# Nanobody replacements against a bacterial plasmid stabilization protein

The target was a bacterial plasmid stabilization protein.

Target sequence: MARHKLEISRTAERQLRKLPADDRRRVARAMVALGDEPHPPGSRKLTGYDDVFRVRVGVYRIIYSVASRTLVIIILKIGHRKDIYR

Starting nanobody, numbered sequentially along the chain: QVQLQESGGGLVQPGGSLRLSCAASGFTFDVYSMSWVRQAPGEGREWVSYIDWEGDKIYYADSVKGRFTIARDNVKNTLYLLMDSLKSDDTAVYYCARGRFGSTPGDGNGGLDVWGQGTQVTVSS

Folding the sequences together gives this model.
């Protein structure tokens, strides 16, 4: 079973930096876990996109892409559930 | 701009001690693993120590176990290497390096995506 390589977009990196430290740690743990399990319980595919998903961490959402052929996950966006789809 | 800046190197006698510091800026230091890597003259880069982003998992190369201590301060965004009982074999340029997001110790030096300029440590009588 191969672990997916994680990448973080510049947008997601800035969003992660703005989070309070405790929330940042919880979100970072969830992001790292995607490398071992790209489709955890509660993840959902985003309508209208190929291979783009979201997962919940408290009031936050992580938007990410999964390239299963190359085993790469890109963390695209992180944000509060009210703001993530802008 | 992502930056790592090492300091604290110098000339020391065998058996001496040094403390290296690495100031990090331009990224979210507290969610990245960090490593120290050294390069002796004419040799490849040798991994020395690793610390995970929370500071809970720490690993050392066999050549430095018991003599070196890695630590991080996630408030000051600073990585440290306390080197005790230095030997001539420890003479090298020491680099601070950031692990790629989500990388593990098993990725080796290939898992390191940002490097400092290095600080020289010379152990000589």
């Amino acid at each position: 079973m191969a672990r997916h390589k994680l990448e973080i977009s510049r947008t997601a990196e800035r969003q992660l930096r703005k989070l309070p430290a405790d929330d940042r740690r919880r979100v970072a743990r969830a992001m790292v876990a995607l490398g071992d399990e790209p489709h955890p319980p509660g993840s959902r595919k985003l309508t209208g996109y190929d291979d783009v998903f979201r997962v919940r961490v408290g009031v936050y959402r992580i938007i990410y892409s999964v390239a299963s052929r190359t085993l790469v996950i890109i963390i695209l966006k992180i944000g509060h559930r009210k703001d993530i789809y802008r | 701009q992502v930056q790592l800046q090492e300091s604290g190197g110098g000339l020391v006698q065998p058996g001496g001690s040094l403390r290296l510091s690495c100031a990090a800026s331009g990224f979210t230091f507290d969610v990245y693993s960090m490593s120290w890597v050294r390069q002796a003259p004419g040799e490849g880069r040798e991994w020395v120590s690793y610390i995970d982003w929370e500071g809970d998992k720490i690993y050392y190369a066999d050549s430095v176990k018991g003599r070196f201590t890695i630590a991080r301060d996630n408030v000051k965004n600073t990585l440290y290497l306390l080197m005790d009982s230095l030997k001539s074999d420890d003479t090298a340029v020491y680099y601070c390096a950031r692990g790629r997001f989500g990388s593990t110790p098993g990725d080796g030096n290939g898992g390191l995506d940002v490097w400092g300029q290095g600080t020289q440590v010379t152990v000589s009588s």

All structures and outcomes here were computed, and none was tested experimentally.

## 1. W53F

The W53F mutant was predicted to bind far more avidly than the starting design and became the reference. In CDR2, W53 had rested against target R25, A28 and R29. The smaller F53 kept A28 and R29 but left R25, which formed a salt bridge with binder E54. Freeing that arginine may have outweighed binder T28's lost hydrogen bonds to target E13.

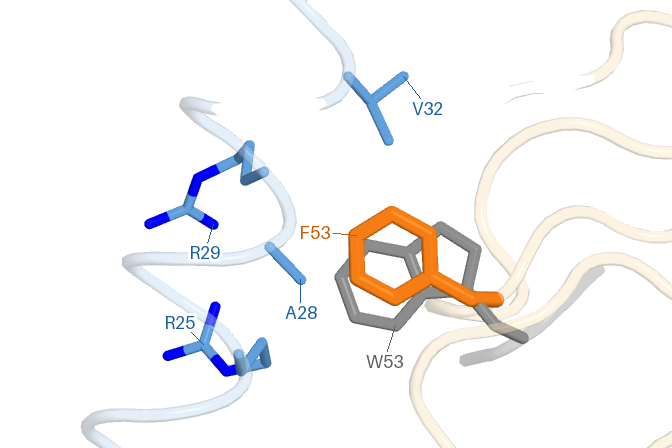
W53F, with the old side chain in gray, the new one in orange and target R25, A28, R29 and V32 in blue. These views use one predicted model apiece and draw its polar contacts as dashes; a bond that most other predictions lack is treated as absent in the text.

## 2. G102S

Predicted affinity with G102S was severely compromised. In CDR3, G102 had made a backbone hydrogen bond to target R3, whereas this candidate could not be placed reliably. The loop may need glycine's flexibility or small size there.

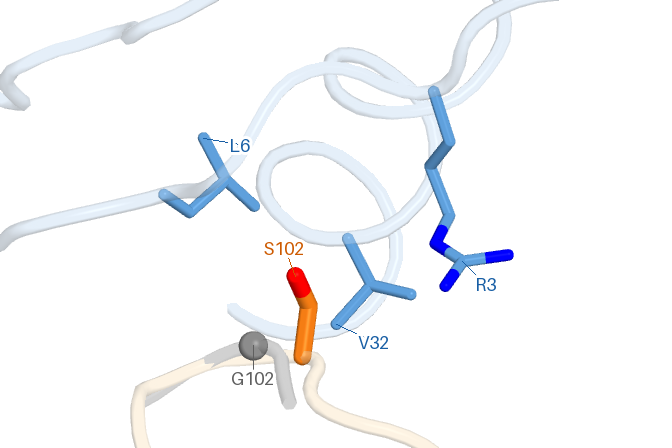
G102S beside target R3, L6 and V32.

## 3. Y32H

The Y32H variant lost much of its computed affinity relative to the reference. Y32 in CDR1 had hydrogen-bonded to target E13, and with histidine no dependable binding arrangement emerged. The shorter ring perhaps could not reach the carboxylate as tyrosine's hydroxyl could.

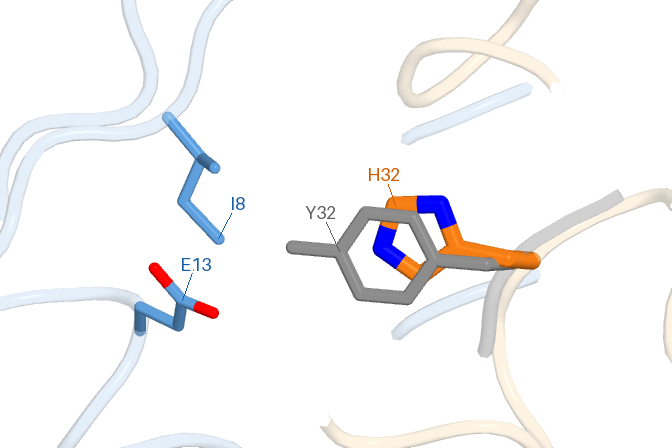
Y32H with target I8 and E13.

## 4. Y32G

The modelled interface after Y32G was plausibly far less stable than the reference's. The binder sat differently, with G32 making a backbone hydrogen bond to target Y49 in place of tyrosine's bond to E13. Together with Y32H, this suggested that tyrosine helped orient CDR1.

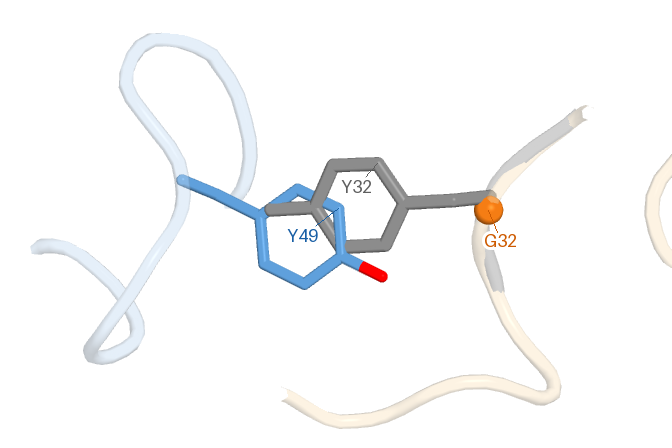
Y32G near target Y49, with the old binder laid onto the new pose.

## 5. V31H

V31H was likely a major setback for predicted binding. V31 in CDR1 had nestled against target L16, R24 and A28, but the histidine candidate found no convincing position. A bulkier, polar ring probably suited this largely nonpolar patch poorly.

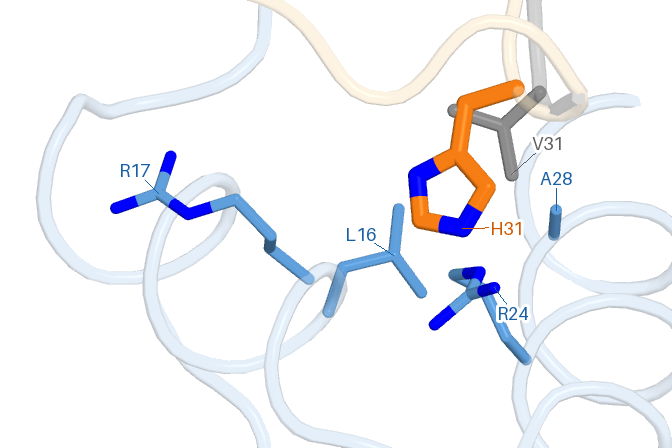
V31H laid onto the reference pose, with target L16, R17, R24 and A28.

## 6. F101Y

The F101Y mutant was expected to bind far less avidly than the reference. F101 in CDR3 had lain against hydrophobic target residues I8, L16 and M31. Tyrosine instead touched A28 and M31 and hydrogen-bonded to the A28 backbone. Binder V31 lost target L16, and binder E54 lost its bridge to R25. Accommodating the hydroxyl may have drawn the ring out of its seat.

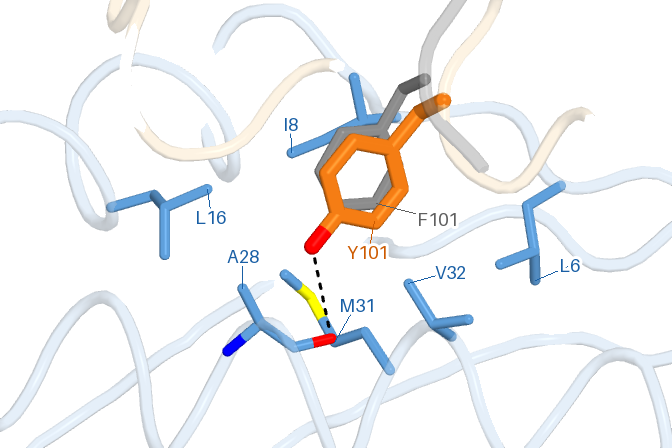
F101Y among target L6, I8, L16, A28, M31 and V32.

## 7. F101H

For F101H, computed affinity was badly compromised. Phenylalanine's contacts with target I8, L16 and M31 gave way to an uncertain placement of the binder. Histidine was presumably too polar for this hydrophobic surface, despite being aromatic.

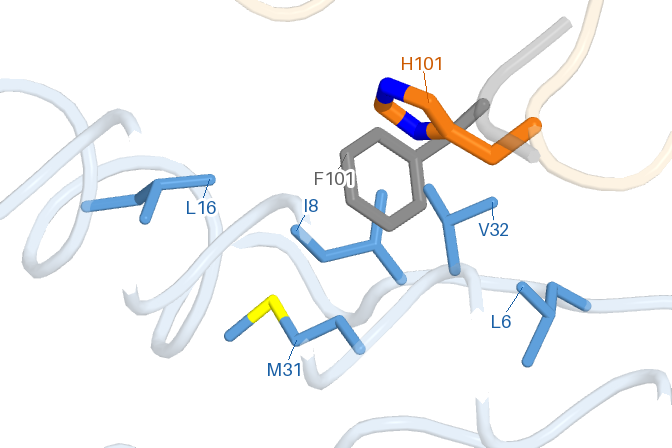
F101H laid onto the reference pose, near target I8, L16 and M31.

## 8. R100Y

The R100Y variant lost predicted affinity. R100 in CDR3 had leaned on target K5 despite their shared positive charge. Tyrosine kept that contact without the repulsion, and binder F101 gained target V32, so the contacts did not explain the decline.

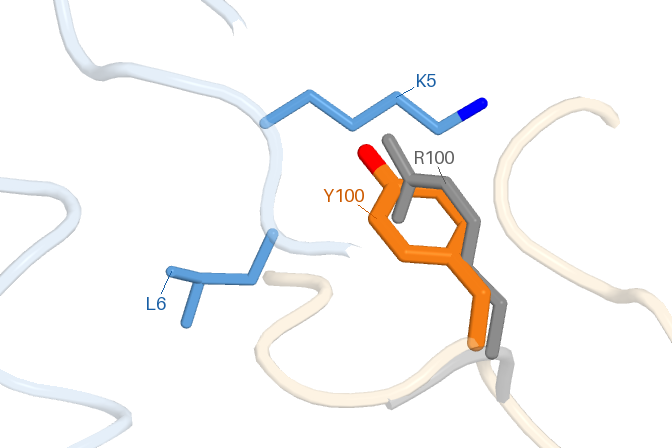
R100Y beside target K5 and L6.

## 9. F101M

After F101M, the modelled interface was plausibly less stable. Methionine kept target M31 but exchanged I8 and L16 for L6. Binder T28 and Y32 gained contacts with target E13, as did binder E54 with R29, without making up the difference. A flexible chain may have filled the patch less well than a flat ring.

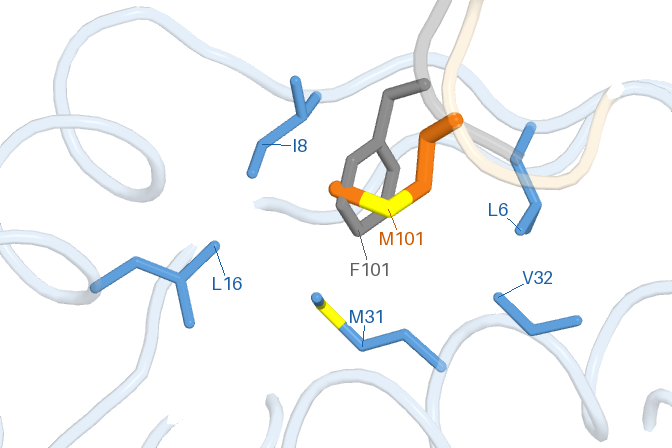
F101M among target L6, I8, L16, M31 and V32.

## 10. T28D

T28D was predicted to be a large setback. In the reference, T28 of CDR1 touched target R24; with aspartate, the complex could not be modelled with confidence. Repulsion from nearby target E13 may have outweighed any attraction to the arginines.

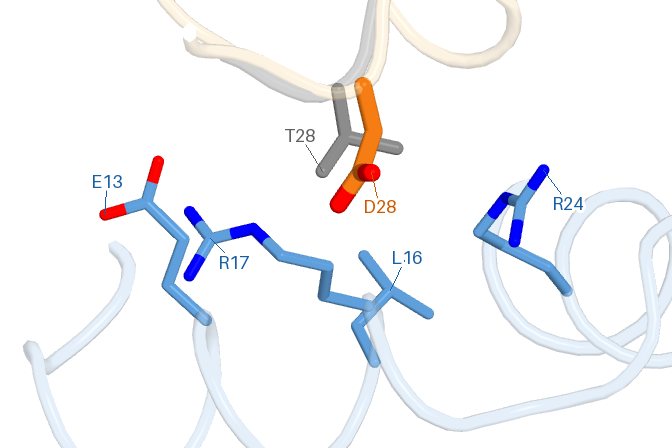
T28D with target E13, L16, R17 and R24.

## 11. D30L

The D30L mutant was computed to bind much less avidly than the reference. D30 in CDR1 had formed a salt bridge with target R24, which uncharged leucine could not supply. The candidate had no well-defined pose, suggesting that the charge pair helped anchor the loop.

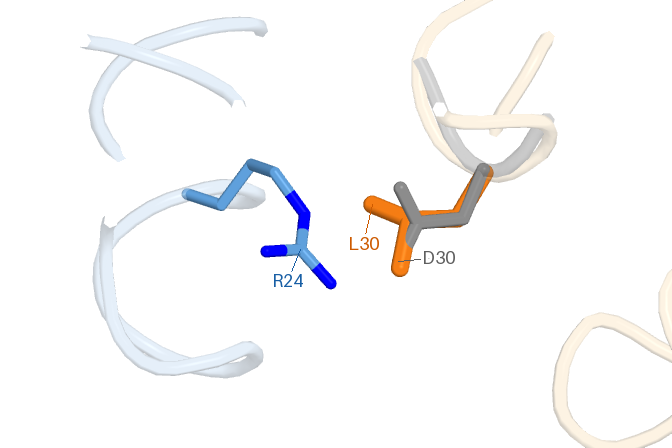
D30L laid onto the reference pose, beside target R24.

## 12. R100D

Expected affinity with R100D was heavily compromised. Although its charge complemented target K5, aspartate made no lasting target contact where arginine had lain against that lysine. Binder E54 also lost its bridge to target R25, and binder F101 lost L16. Reach may have mattered more than charge, consistent with tyrosine's milder penalty.

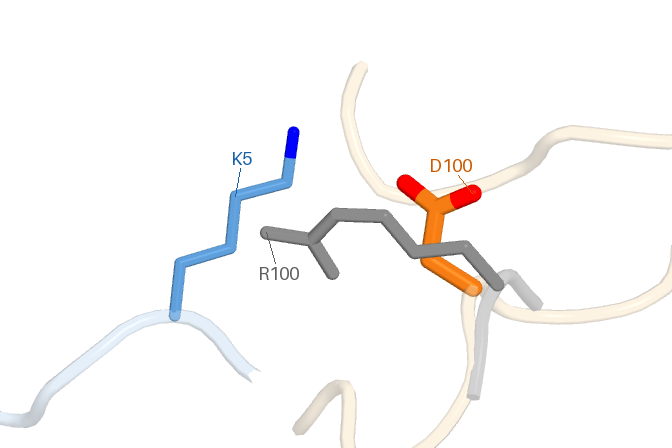
R100D near target K5.

## 13. F101V

The F101V variant gave up modelled affinity. Valine retained target I8 and M31 but not L16, probably being too short to fill the site. Binder T28 and Y32 gained contacts with target E13, while binder V31, E54 and T104 lost interactions with L16, R25 and R3, respectively. Like methionine, this nonpolar replacement cost less than the polar rings.

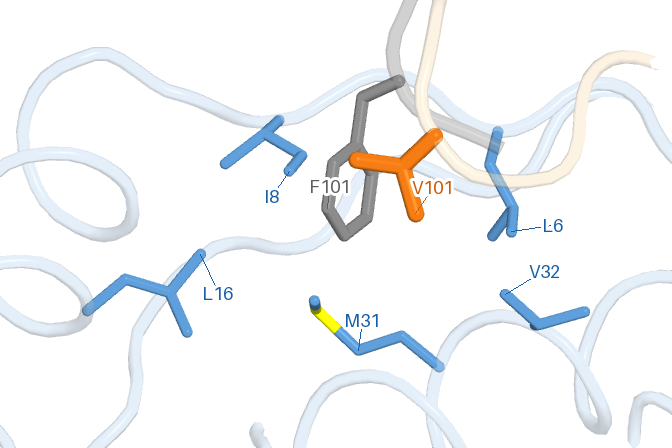
F101V among target L6, I8, L16, M31 and V32.

## 14. V31I

V31I was likely an improvement in predicted binding and joined W53F in the reference. Isoleucine kept valine's contacts with target L16, R24 and A28 and added E13. Binder T28 left target R24 and recovered its hydrogen bonds to E13, although binder E54 lost its R25 bridge and binder F101 lost L16. A little extra nonpolar bulk apparently fitted where histidine had not.

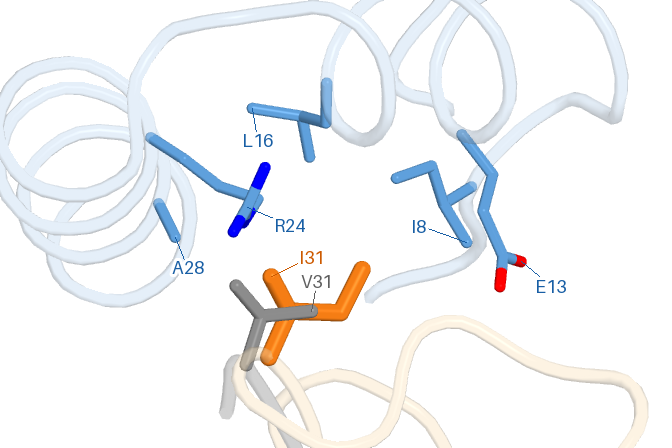
V31I with target I8, E13, L16, R24 and A28.

## 15. T28W

The T28W mutant was expected to bind far less avidly than the new reference. T28 had sat against target E13 and R17, hydrogen-bonding to both, whereas tryptophan left the binder's placement unresolved. Its large ring probably could not fit there or replace threonine's hydroxyl.

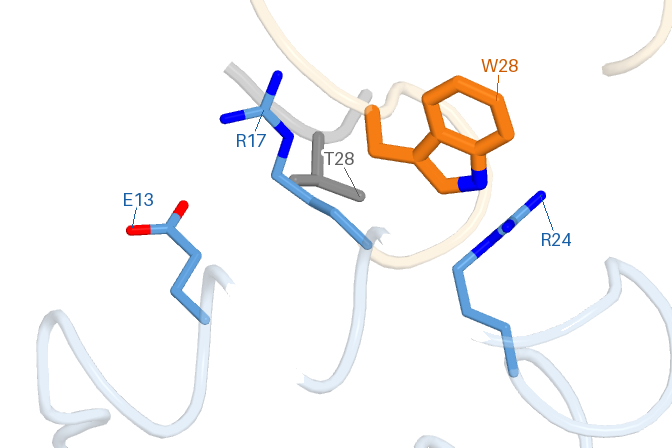
T28W beside target E13, R17 and R24.

## 16. N109L

Predicted affinity with N109L was essentially unaltered, and the replacement was not kept. Neither asparagine nor leucine at this CDR3 position consistently touched the target. Binder E54 regained its salt bridge to target R25, so that bridge alone did not appear to ensure a gain.

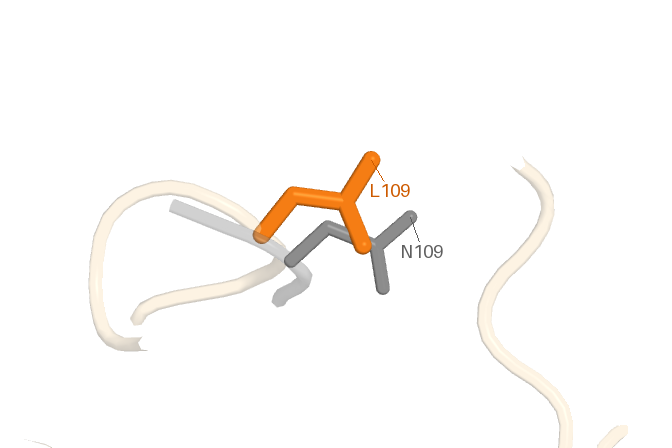
N109L, with no target residue close enough to draw.

## 17. F101W

The F101W variant lost a great deal of computed affinity. Tryptophan kept phenylalanine's contacts with target I8 and M31 and added L6, E7 and I75, but binder T28 lost its hydrogen bonds and packing with target E13. The oversized ring may have made its extra contacts at the expense of CDR1's fit.

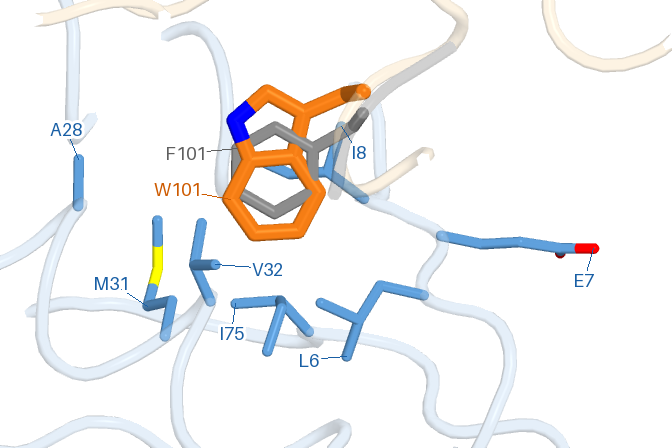
F101W among target L6, E7, I8, M31 and I75.

## 18. T28E

With T28E, the predicted interface was plausibly much less stable. Threonine had hydrogen-bonded to target E13 and R17, while glutamate yielded no trustworthy complex. As with aspartate, a negative charge near E13 was a possible cause, and all the replacements here pointed to a need for a small, neutral side chain.

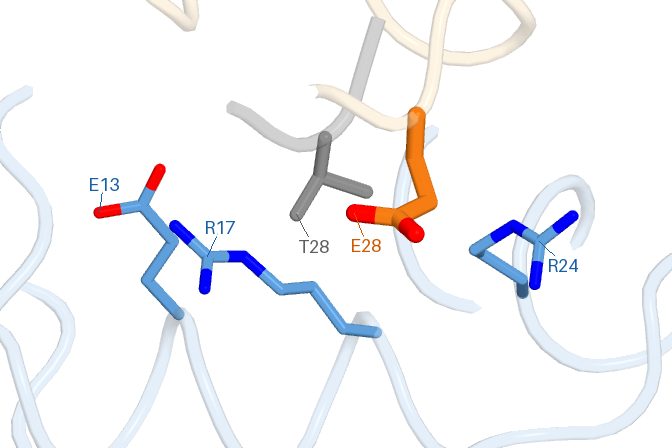
T28E beside target E13, R17 and R24.

## Final design and target preferences

The best design carried W53F and V31I. Its interface was modelled with confidence, and it was predicted to bind far better than the starting nanobody.

Final sequence: QVQLQESGGGLVQPGGSLRLSCAASGFTFDIYSMSWVRQAPGEGREWVSYIDFEGDKIYYADSVKGRFTIARDNVKNTLYLLMDSLKSDDTAVYYCARGRFGSTPGDGNGGLDVWGQGTQVTVSS

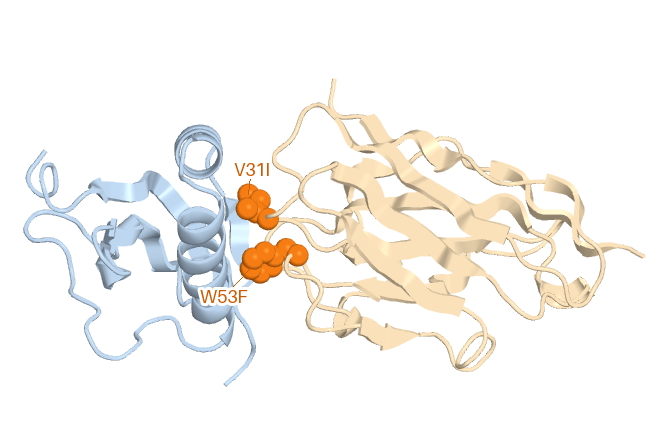
The final complex, with the target in pale blue, the binder in pale orange and the W53F and V31I side chains as orange spheres.

The predictions favored nonpolar binder side chains of closely matched size: isoleucine at 31 against target L16 and A28, phenylalanine at 53 against A28 and R29, and phenylalanine at 101 against I8 and M31. Around these, they favored keeping binder T28 and Y32 for hydrogen bonds to target E13, acidic D30 opposite target R24, long R100 alongside target K5, and glycine at 102 next to target R3. Binder E54 paired with target R29 but was never varied.

The predictions argued against polar rings at 31 or 101, tryptophan at 28, 53 or 101, acids at 28 or 100, and smaller side chains at 32 or 101. Neither extra contacts nor a complementary charge guaranteed better predicted binding.